Researcher: The target is the POTRA domain of DivIB, a cell division protein from Paenibacillus polymyxa.

Its sequence is: SRVSEIRFDGNVFSTRDQLLNRSGLAVGDQYFGVSSSDISEKLREIQSIQQVTVDKQFPGIIAIHIKEF

The starting antibody Fv is: VH: EVQLVESGGGLVQPGGSLRLSCAASGFTFSDYLMNWVRQAPGKGLEWVGQIDTEDNDGTTHYAESVKGRFTISRDDSKNSLYLQMNSLKTEDTAVYYCARLDVELSGTIDYWGQGTTVTVSS VL: DIVMTQTPLSLSVTPGQPASISCKSSQSLEEFDGGYDLNWVLQKPGQSPQRLIYEGSNRFSGVPDRFSGSGSGTDFTLKISRVEAEDVGVYYCMQQYDGFTFGQGTKLEIK

Backbone model:
């Protein structure tokens, strides 16, 4: 299975493009190879982001919930 | 070399419980999703369930036929995968295989253990 | 639920002759990027299952090139160009587009 959709919510100051670029996550990635901790670590380097929750929804959805300061 | 060795199978009465183990070696166990697949006597393969890595909160998924009765767990410090089977039925009689999911190239099951036999009979 | 249907269920082949096994899914297995969530597995007599083909047509390392997978959408085929004695066993297709479901298996025997 491969990632078919990446969803972001809760981002106010950060844009979808910024989040995709920083996380390295892309549609077409191996779904089972997606690391929640790696994505969270990379996104938390963005100064506005306080908390990141990654929800892998088989078969291909990655939902990322952002809390900003 | 990748090795997966199942154990814990046996004879149990309907309604009983049994715990299967799978010992892994030859790879970094904590990096891989793991599966249980079973095969009833004279029948084909049936996926039982899967457990994700601790990085992804050890999230489990189950076939509808076992949901609520079976629990998959893992202990990365012991390179071990487990299947707790409760409320067993005669249709759970099968050889149970531990199977690794390749997360890098194929995205599918790449190695299988030798299996352990569970017989549920009165 | 995705239903996987294999034909034939049994196949008897003279050594050196080709074999062909069909696997049909109840819905398309095409991924977003054009790949397929269709795999082939072999179980030799008295042995555990072993990997053969992933994503429709890619051989795993160590699988002889006489094995080839093809197909698209809902229709997939495993071909063995020249059957050898070591190829006997039961061949399963498996989908992982939505859950994990195996076909019924195709038993290959040497005539």
């Amino acid at each position: 299975s491969r990632v078919s959709e990446i969803r972001f919510d809760g981002n106010v100051f950060s844009t979808r493009d910024q989040l995709l670029n920083r996380s390295g996550l892309a549609v077409g990635d191996q779904y089972f190879g997606v690391s929640s901790s790696d994505i969270s670590e990379k996104l938390r380097e963005i100064q506005s982001i306080q908390q990141v929750t990654v929800d892998k929804q088989f078969p291909g959805i990655i939902a990322i919930h952002i809390k900003e300061f | 070399e990748v090795q997966l060795v199942e154990s814990g199978g046996g004879l149990v009465q309907p309604g009983g419980s049994l715990r299967l183990s799978c010992a892994a070696s030859g790879f970094t166990f904590s990096d891989y999703l793991m599966n249980w697949v079973r095969q009833a006597p004279g029948k084909g393969l049936e996926w039982v369930g899967q457990i994700d890595t601790e990085d992804n909160d050890g999230t489990t998924h189950y076939a509808e036929s076992v949901k609520g009765r079976f629990t998959i767990s893992r202990d990365d410090s012991k390179n071990s995968l487990y299947l707790q089977m409760n409320s067993l039925k005669t249709e759970d009689t099968a050889v149970y295989y531990c199977a690794r999911l390749d997360v890098e190239l194929s995205g599918t099951i790449d190695y299988w253990g030798q299996g352990t036999t569970v017989t549920v009979s009165s | 639920d995705i239903v996987m249907t294999q034909t034939p269920l049994s196949l008897s082949v003279t050594p050196g002759q080709p074999a062909s096994i069909s696997c049909k899914s109840s819905q398309s297995l095409e991924e977003f990027d054009g790949g397929y969530d269709l795999n082939w597995v072999l179980q030799k007599p008295g042995q555990s299952p072993q990997r053969l083909i992933y994503e429709g047509s890619n051989r795993f390392s160590g699988v002889p090139d006489r094995f080839s997978g093809s197909g698209s959408g809902t229709d997939f085929t495993l071909k063995i160009s020249r059957v050898e004695a070591e190829d006997v066993g039961v061949y399963y297709c498996m989908q992982q587009y939505d859950g994990f479901t195996f076909g019924q298996g195709t038993k290959l025997e040497i005539k």

Where is the site?

Modeller: It spans the target's N-terminal Ser1 to Ser4, the stretch from Gly28 to Ser37, and a patch around Lys56, Phe58 and Pro59. All structures and binding outcomes here are computer predictions, not measurements. Antibody residues carry H: or L: for the heavy or light chain, target residues have no prefix, and numbering is sequential along each chain.

At the start, H:Leu33, H:Leu101, H:Val103 and L:Phe100 surround the target's Phe32. CDR-H2 hydrogen-bonds along Val34 to Ser37, while the light chain holds Ser1 and Arg2. Each mutant is compared with the template, meaning the best design so far.

Researcher: What does L:G99M/L:F100V do in CDR-L3?

Modeller: Predicted affinity is about the same, so the template stays. L:Met99 loses glycine's faint contact with Phe58, and the smaller L:Val100 no longer reaches Phe32. The H:Asp52 salt bridge to Lys56 and the H:Asn56 bonds to the target backbone also go. The contacts don't explain why these losses cost so little.

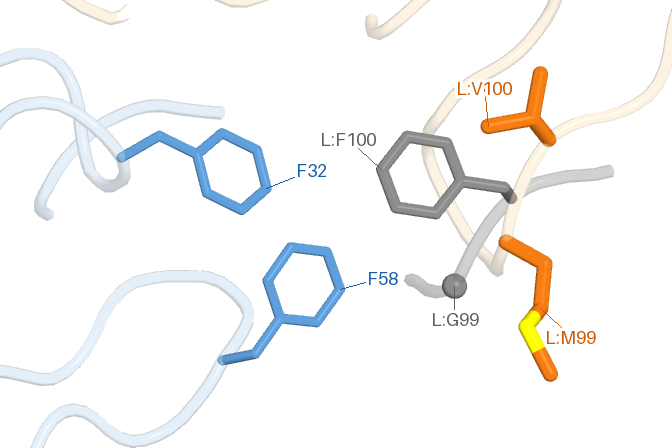
L:G99M/L:F100V near Phe32 and Phe58, with old side chains gray, new ones orange and target residues blue. In every panel, a dashed line is a polar contact in that particular model; the text goes by what most predictions agree on, which may be fewer bonds.

Researcher: And L:E31T/L:F32Y, in CDR-L1?

Modeller: Computed binding holds level, and neither swap is kept. L:Thr31 gives up glutamate's contacts with Ser1 and Arg2, including a hydrogen bond to the Arg2 backbone. L:Tyr32 lies against Ser4 and Val27 as phenylalanine does, consistent with keeping an aromatic ring.

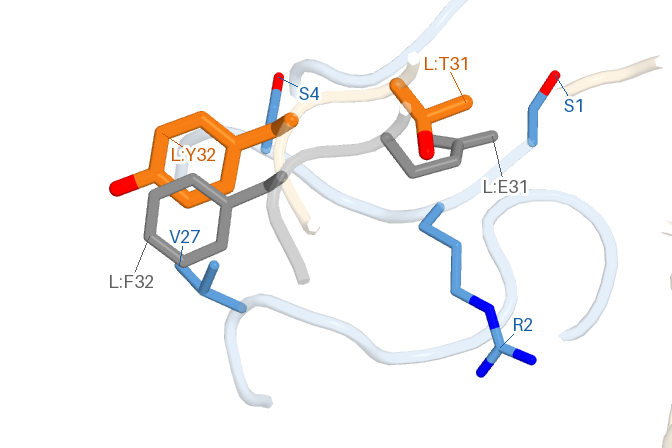
L:E31T/L:F32Y with Ser1, Arg2, Ser4 and Val27.

Researcher: What about H:L105I/L:Y97R, in CDR-H3 and CDR-L3?

Modeller: This mutant is predicted to bind far more tightly and becomes the template. H:Ile105 keeps leucine's backbone hydrogen bond to Gln30. L:Arg97 grazes Phe58 and Pro59, where tyrosine grazes Ser1 and Pro59, and the H:Asp52 salt bridge disappears. These changes don't account for the gain, and neither swap can take the credit alone.

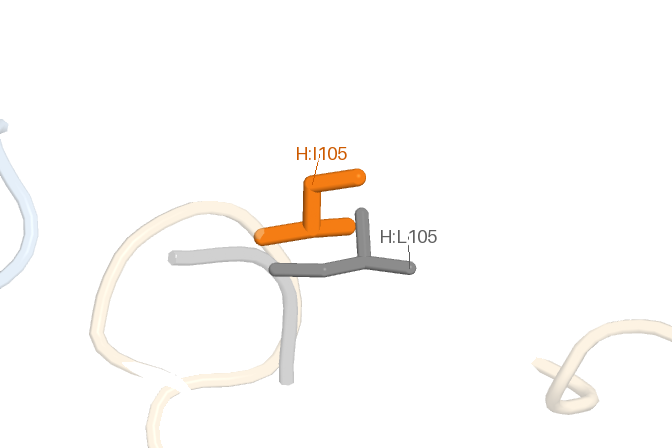
H:L105I, with no target residue near enough to show.

Researcher: How does H:D55Y fare in CDR-H2?

Modeller: It comes out about even in the prediction and isn't adopted. Aspartate's hydrogen bonds to Ser35 and Ser37 go, but the tyrosine backbone bonds to the backbone of Ser36 as well as Ser37. Main-chain pairing may make up for the lost side-chain bonds.

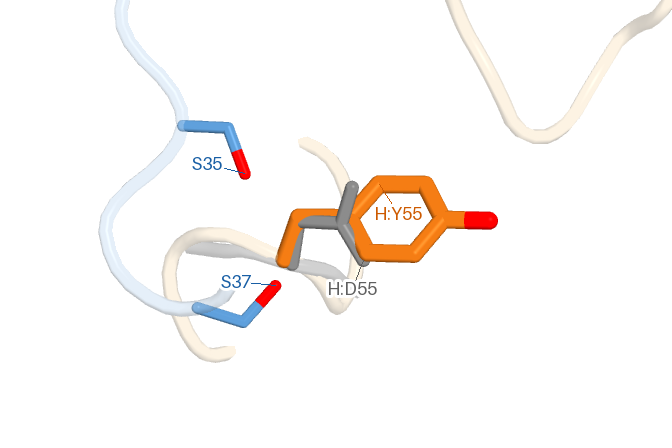
H:D55Y beside Ser35 and Ser37.

Researcher: And with a CDR-H3 swap added, as H:D55Y/H:L101V?

Modeller: Predicted affinity falls, so the template stands. H:Tyr55 keeps the backbone bond to Ser37, H:Val101 still meets Phe32, and L:Phe32 gains contact with Gly28. Since H:D55Y alone is neutral, H:L101V is the likely cause, perhaps because the shorter valine fits less snugly against the target's ring.

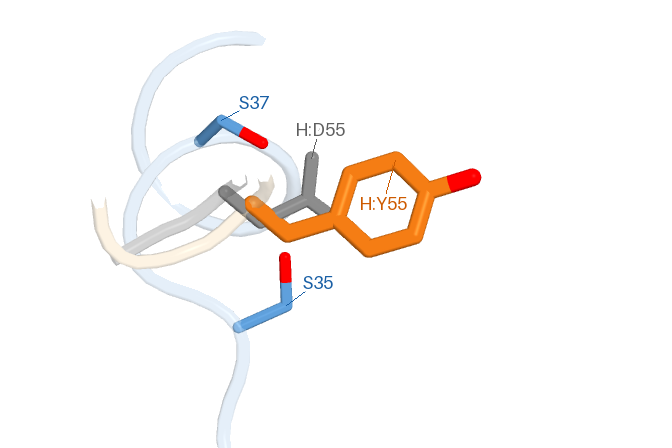
The H:D55Y swap of this pair, with Ser35 and Ser37.

Researcher: What happens with H:S106L, in CDR-H3?

Modeller: Computed binding goes down sharply, and the swap is dropped. Serine only brushes Gln30, and the mutant has no reliable bound arrangement to inspect. A bulky, nonpolar leucine may crowd this spot or change the loop's shape.

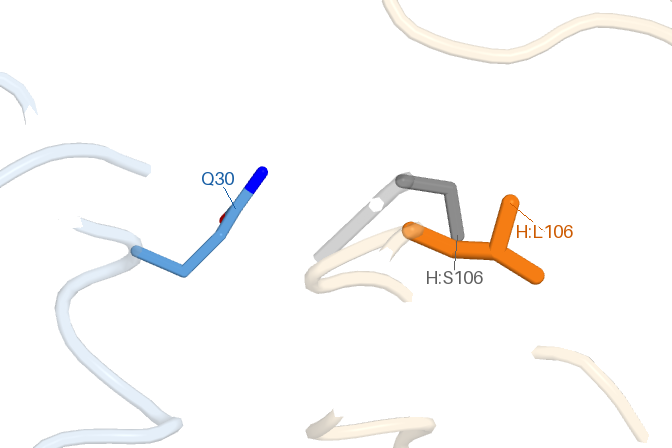
H:S106L beside Gln30.

Researcher: And L:G35I, in CDR-L1?

Modeller: Predicted affinity rises, making this the template. Glycine has no lasting target contact, whereas isoleucine lightly touches Arg2, and nearby L:Phe32 gains contact with Arg2 and Gly28. The added hydrocarbon may help settle the loop around the arginine's long side chain.

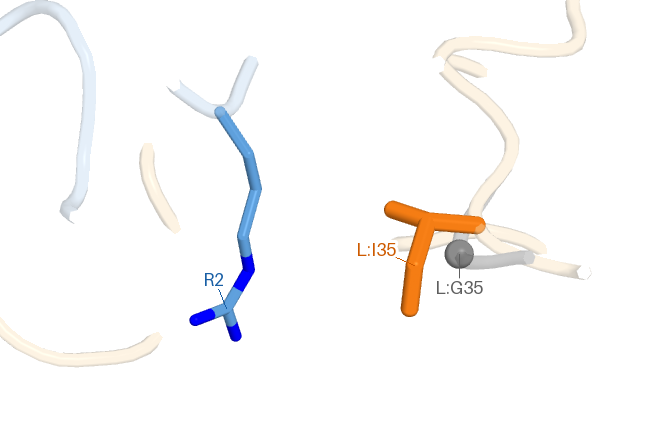
L:G35I beside Arg2.

Researcher: What of L:E31L/L:Q96I, in CDR-L1 and CDR-L3?

Modeller: It is expected to be a weaker binder and is set aside. L:Leu31 still rests against Ser1 and Arg2, and L:Ile96 against Ser1, but the old residues' hydrogen bonds there vanish. H:Gly107 gains a backbone bond to Ser1, apparently without compensating. This end of the target seems to prefer polar partners.

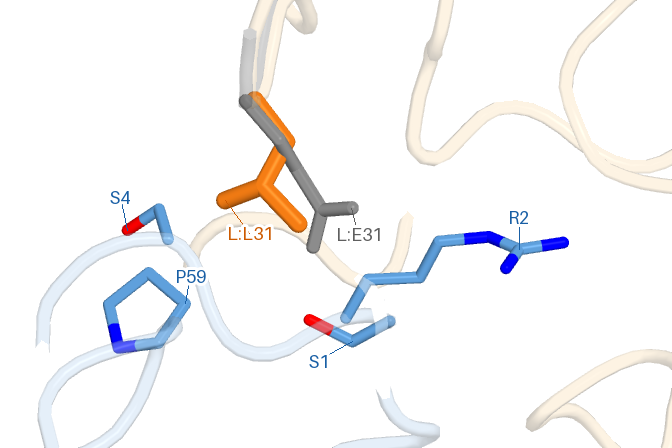
L:E31L with Ser1, Arg2, Ser4 and Pro59.

Researcher: How about H:D55Y/L:G99E, in CDR-H2 and CDR-L3?

Modeller: It comes out ahead in the prediction, and both swaps enter the template. H:Tyr55 extends the backbone pairing from Ser37 to Ser36, while L:Glu99 skims Phe58 just as glycine does. The neutral result for H:D55Y alone hints that glutamate or the combination matters, but that comparison uses an earlier template.

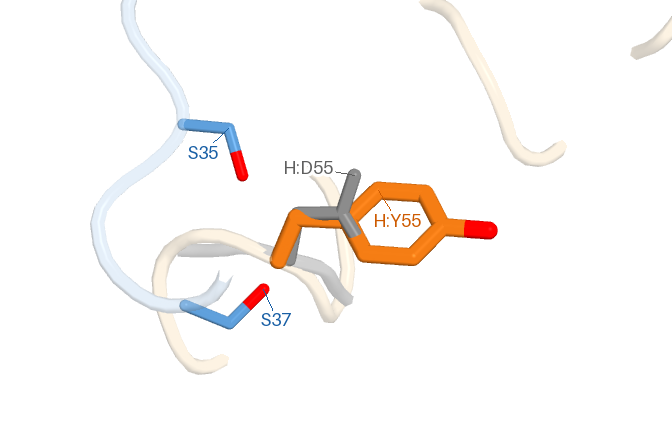
H:D55Y shown with Ser35 and Ser37.

Researcher: What does H:N56S/H:G107T do, in CDR-H2 and CDR-H3?

Modeller: It is predicted to bind far more weakly, so the template is unchanged. In the template, H:Asn56 hydrogen-bonds to Ser36 and to the backbone of Val34 and Ser36, while H:Gly107 just reaches Ser1, Gln30 and Phe32. The mutant cannot be placed with confidence. Serine may be too short for those bonds, or threonine too large for glycine's space.

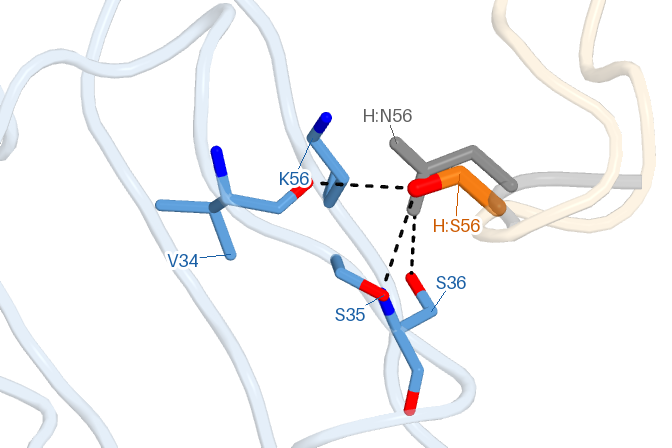
H:N56S with Val34, Ser35, Ser36 and Lys56.

Researcher: And H:N56Q/H:G107Q, at the same positions?

Modeller: Predicted affinity falls steeply, and neither swap is kept. There is again no dependable structure. Glutamine retains asparagine's amide, but its extra length could misalign the bonds to Val34 and Ser36, and any side chain replacing H:Gly107 could crowd the interface. The pair doesn't separate these possibilities.

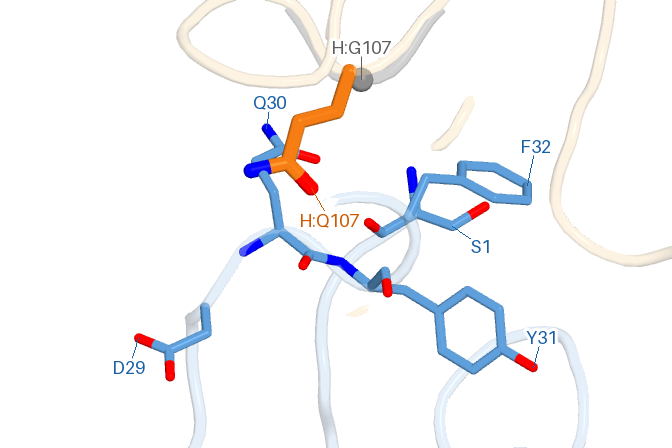
H:G107Q overlaid on the template's pose, with Ser1, Asp29, Gln30, Tyr31 and Phe32.

Researcher: How does H:E104Y/H:I105K fare in CDR-H3?

Modeller: It comes out far behind in the prediction and is discarded. The template's H:Glu104 lightly contacts Gln30, and H:Ile105 bonds to that residue through its backbone. The mutant's placement is uncertain. Losing a negative charge and adding a positive one might disturb the loop, as might the altered shapes.

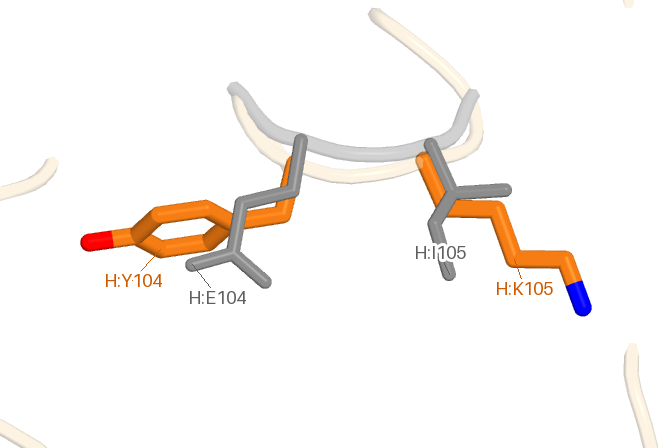
H:E104Y/H:I105K overlaid on the template's pose, with no target residue near enough to show.

Researcher: What about H:Y55E/L:D37K, in CDR-H2 and CDR-L1?

Modeller: Computed binding goes down a long way, and the template stays. No trustworthy complex emerges. In the template, H:Tyr55 pairs with the Ser36 and Ser37 backbone, and L:Asp37 hydrogen-bonds to the Ser1 backbone. Because H:55 tolerates acidic aspartate, I suspect the long, positive lysine beside Ser1, though it isn't isolated here.

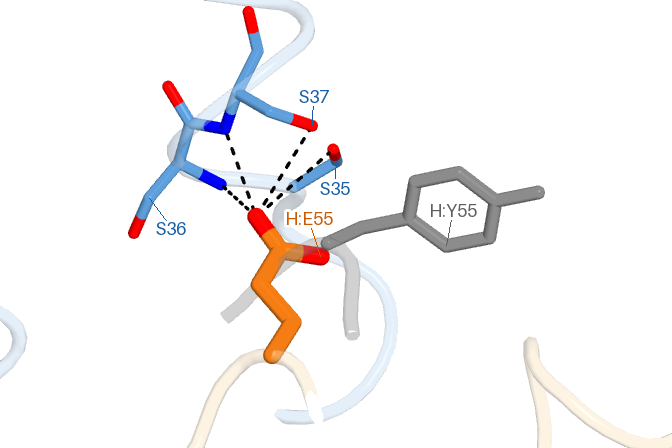
H:Y55E with Ser35, Ser36 and Ser37.

Researcher: And H:N56R alone, in CDR-H2?

Modeller: It is expected to be a much weaker binder and isn't kept. Arginine leans on Ser35 instead of making asparagine's hydrogen bonds to Val34 and Ser36. The neighbouring H:Tyr55 backbone bonds and an L:Gln96 bond to Ser1 also go, although L:Phe32 gains contact with Ser4. A compact amide seems to fit here, which agrees with the serine and glutamine mutants.

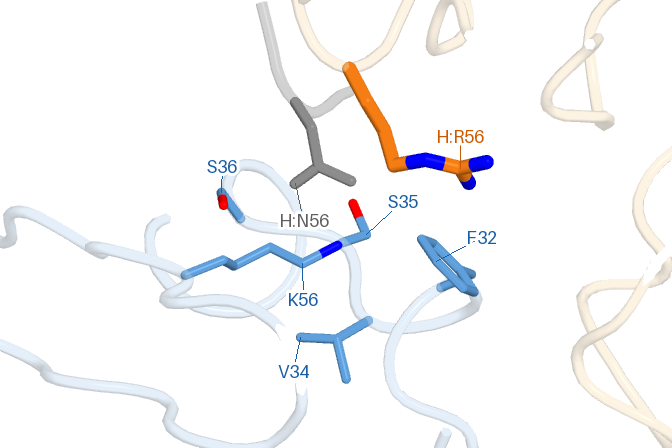
H:N56R with Phe32, Val34, Ser35, Ser36 and Lys56.

Researcher: What does L:E55K do in CDR-L2?

Modeller: Predicted affinity falls sharply, so glutamate stays. It forms a salt bridge with Arg2, and lysine would put like charges together. Repulsion is a plausible cause, though the mutant's binding geometry is too uncertain to show it.

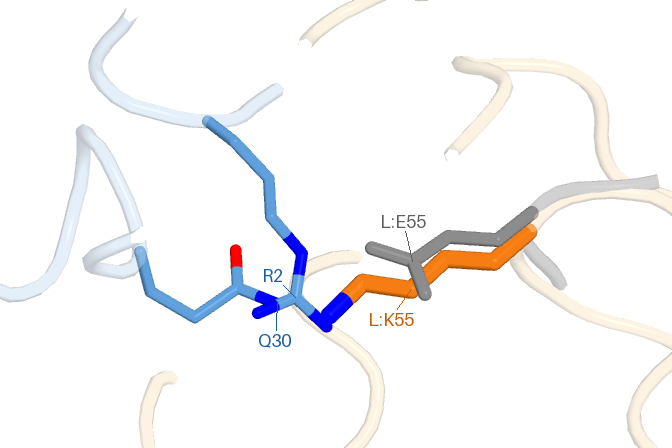
L:E55K overlaid on the template's pose, with Arg2 and Gln30.

Researcher: How about H:S106E/L:F32P, in CDR-H3 and CDR-L1?

Modeller: It is predicted to bind more weakly and isn't carried forward. H:Glu106 brushes Gln30 as serine does. L:Pro32 contacts Ser4 in place of Arg2 and Gly28, and L:Gln96 loses a hydrogen bond to Ser1. Removing the aromatic ring or constraining the loop could be responsible, but so could the glutamate.

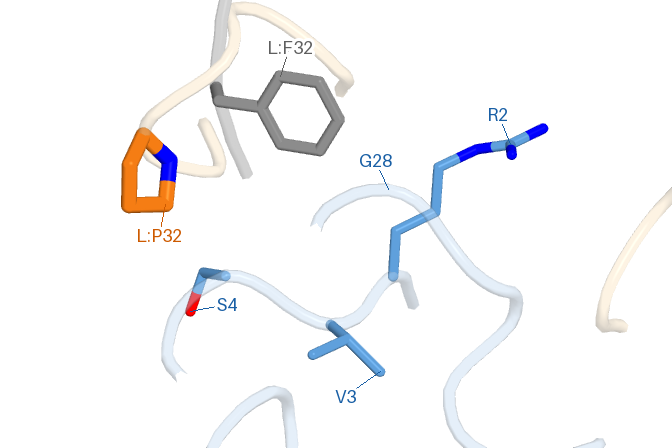
L:F32P with Arg2, Val3, Ser4 and Gly28.

Researcher: And L:E31Q, in CDR-L1?

Modeller: Computed binding is essentially unchanged, and the template remains. Glutamine keeps the Arg2 contact, adds one with Ser1 and hydrogen-bonds to the Arg2 backbone. The negative charge appears dispensable here, and the extra contacts bring no clear benefit.

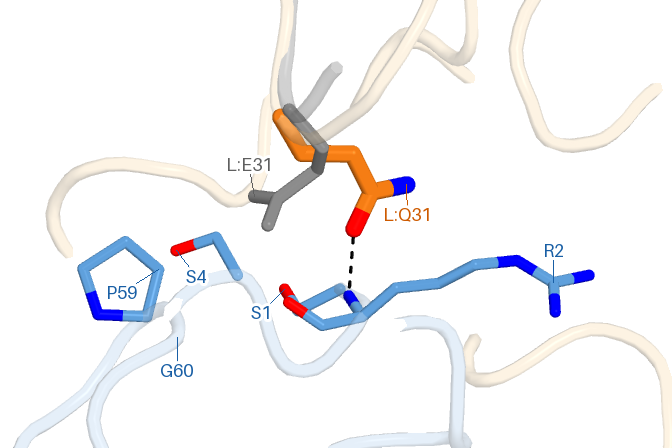
L:E31Q with Ser1, Arg2, Ser4, Pro59 and Gly60.

Researcher: What happens with L:E31D/L:R97Y, in CDR-L1 and CDR-L3?

Modeller: It comes out behind in the prediction and is left out. L:Asp31 adds contact with Ser1 and a bond to the Arg2 backbone, and L:Tyr97 sits against Pro59, which arginine only grazes. However, L:Gln96 loses a bond to Ser1. Given the tolerance at L:31, the result suggests that L:Arg97 helps, without isolating it.

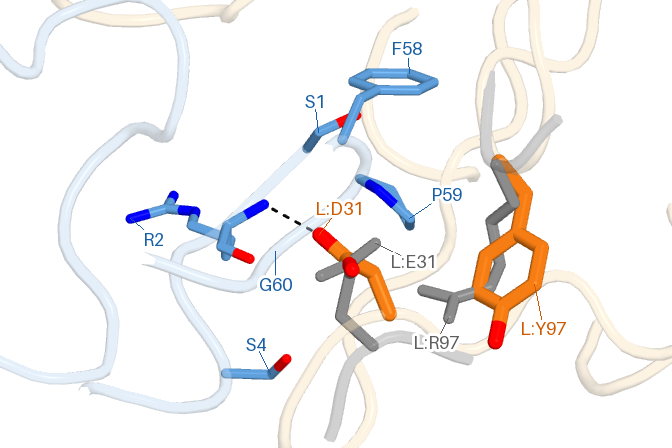
L:E31D/L:R97Y with Ser1, Arg2, Ser4, Phe58, Pro59 and Gly60.

Researcher: Which design ranks highest overall?

Modeller: The one carrying H:D55Y/H:L105I/L:G35I/L:Y97R/L:G99E. It is predicted to bind far more tightly than the start, and its interface is modelled with confidence.

Its sequence is: VH: EVQLVESGGGLVQPGGSLRLSCAASGFTFSDYLMNWVRQAPGKGLEWVGQIDTEYNDGTTHYAESVKGRFTISRDDSKNSLYLQMNSLKTEDTAVYYCARLDVEISGTIDYWGQGTTVTVSS VL: DIVMTQTPLSLSVTPGQPASISCKSSQSLEEFDGIYDLNWVLQKPGQSPQRLIYEGSNRFSGVPDRFSGSGSGTDFTLKISRVEAEDVGVYYCMQQRDEFTFGQGTKLEIK

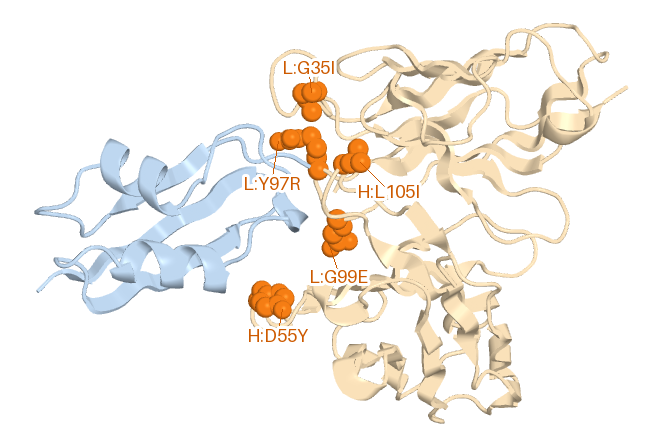
The whole final complex, with the target pale blue, the binder pale orange and side chains that differ from the start as orange spheres.

Researcher: So what does this target want from a binder?

Modeller: The predictions favor a hydrophobic cradle for Phe32, built from H:Leu33, H:Leu101, H:Val103 and L:Phe100, with leucine preferred over valine at H:101 and more latitude at L:100. Along Val34 to Ser37, they favor the short amide of H:Asn56 and backbone pairing from H:55. At Ser1 and Arg2, they favor acidic L:Glu55 and hydrogen bonding from L:Asp37 and L:Gln96, with nonpolar L:Phe32 and L:Ile35 against the arginine.

H:Ile105, whose backbone holds Gln30, is favored together with L:Arg97, as is H:Tyr55 with L:Glu99, although the contacts explain little of either gain. The clearest things to avoid are lysine at L:55, arginine at H:56 and leucine at H:106. Paired swaps also argue, less directly, against enlarging H:Gly107, putting lysine at L:37 or H:105, or placing proline at L:32.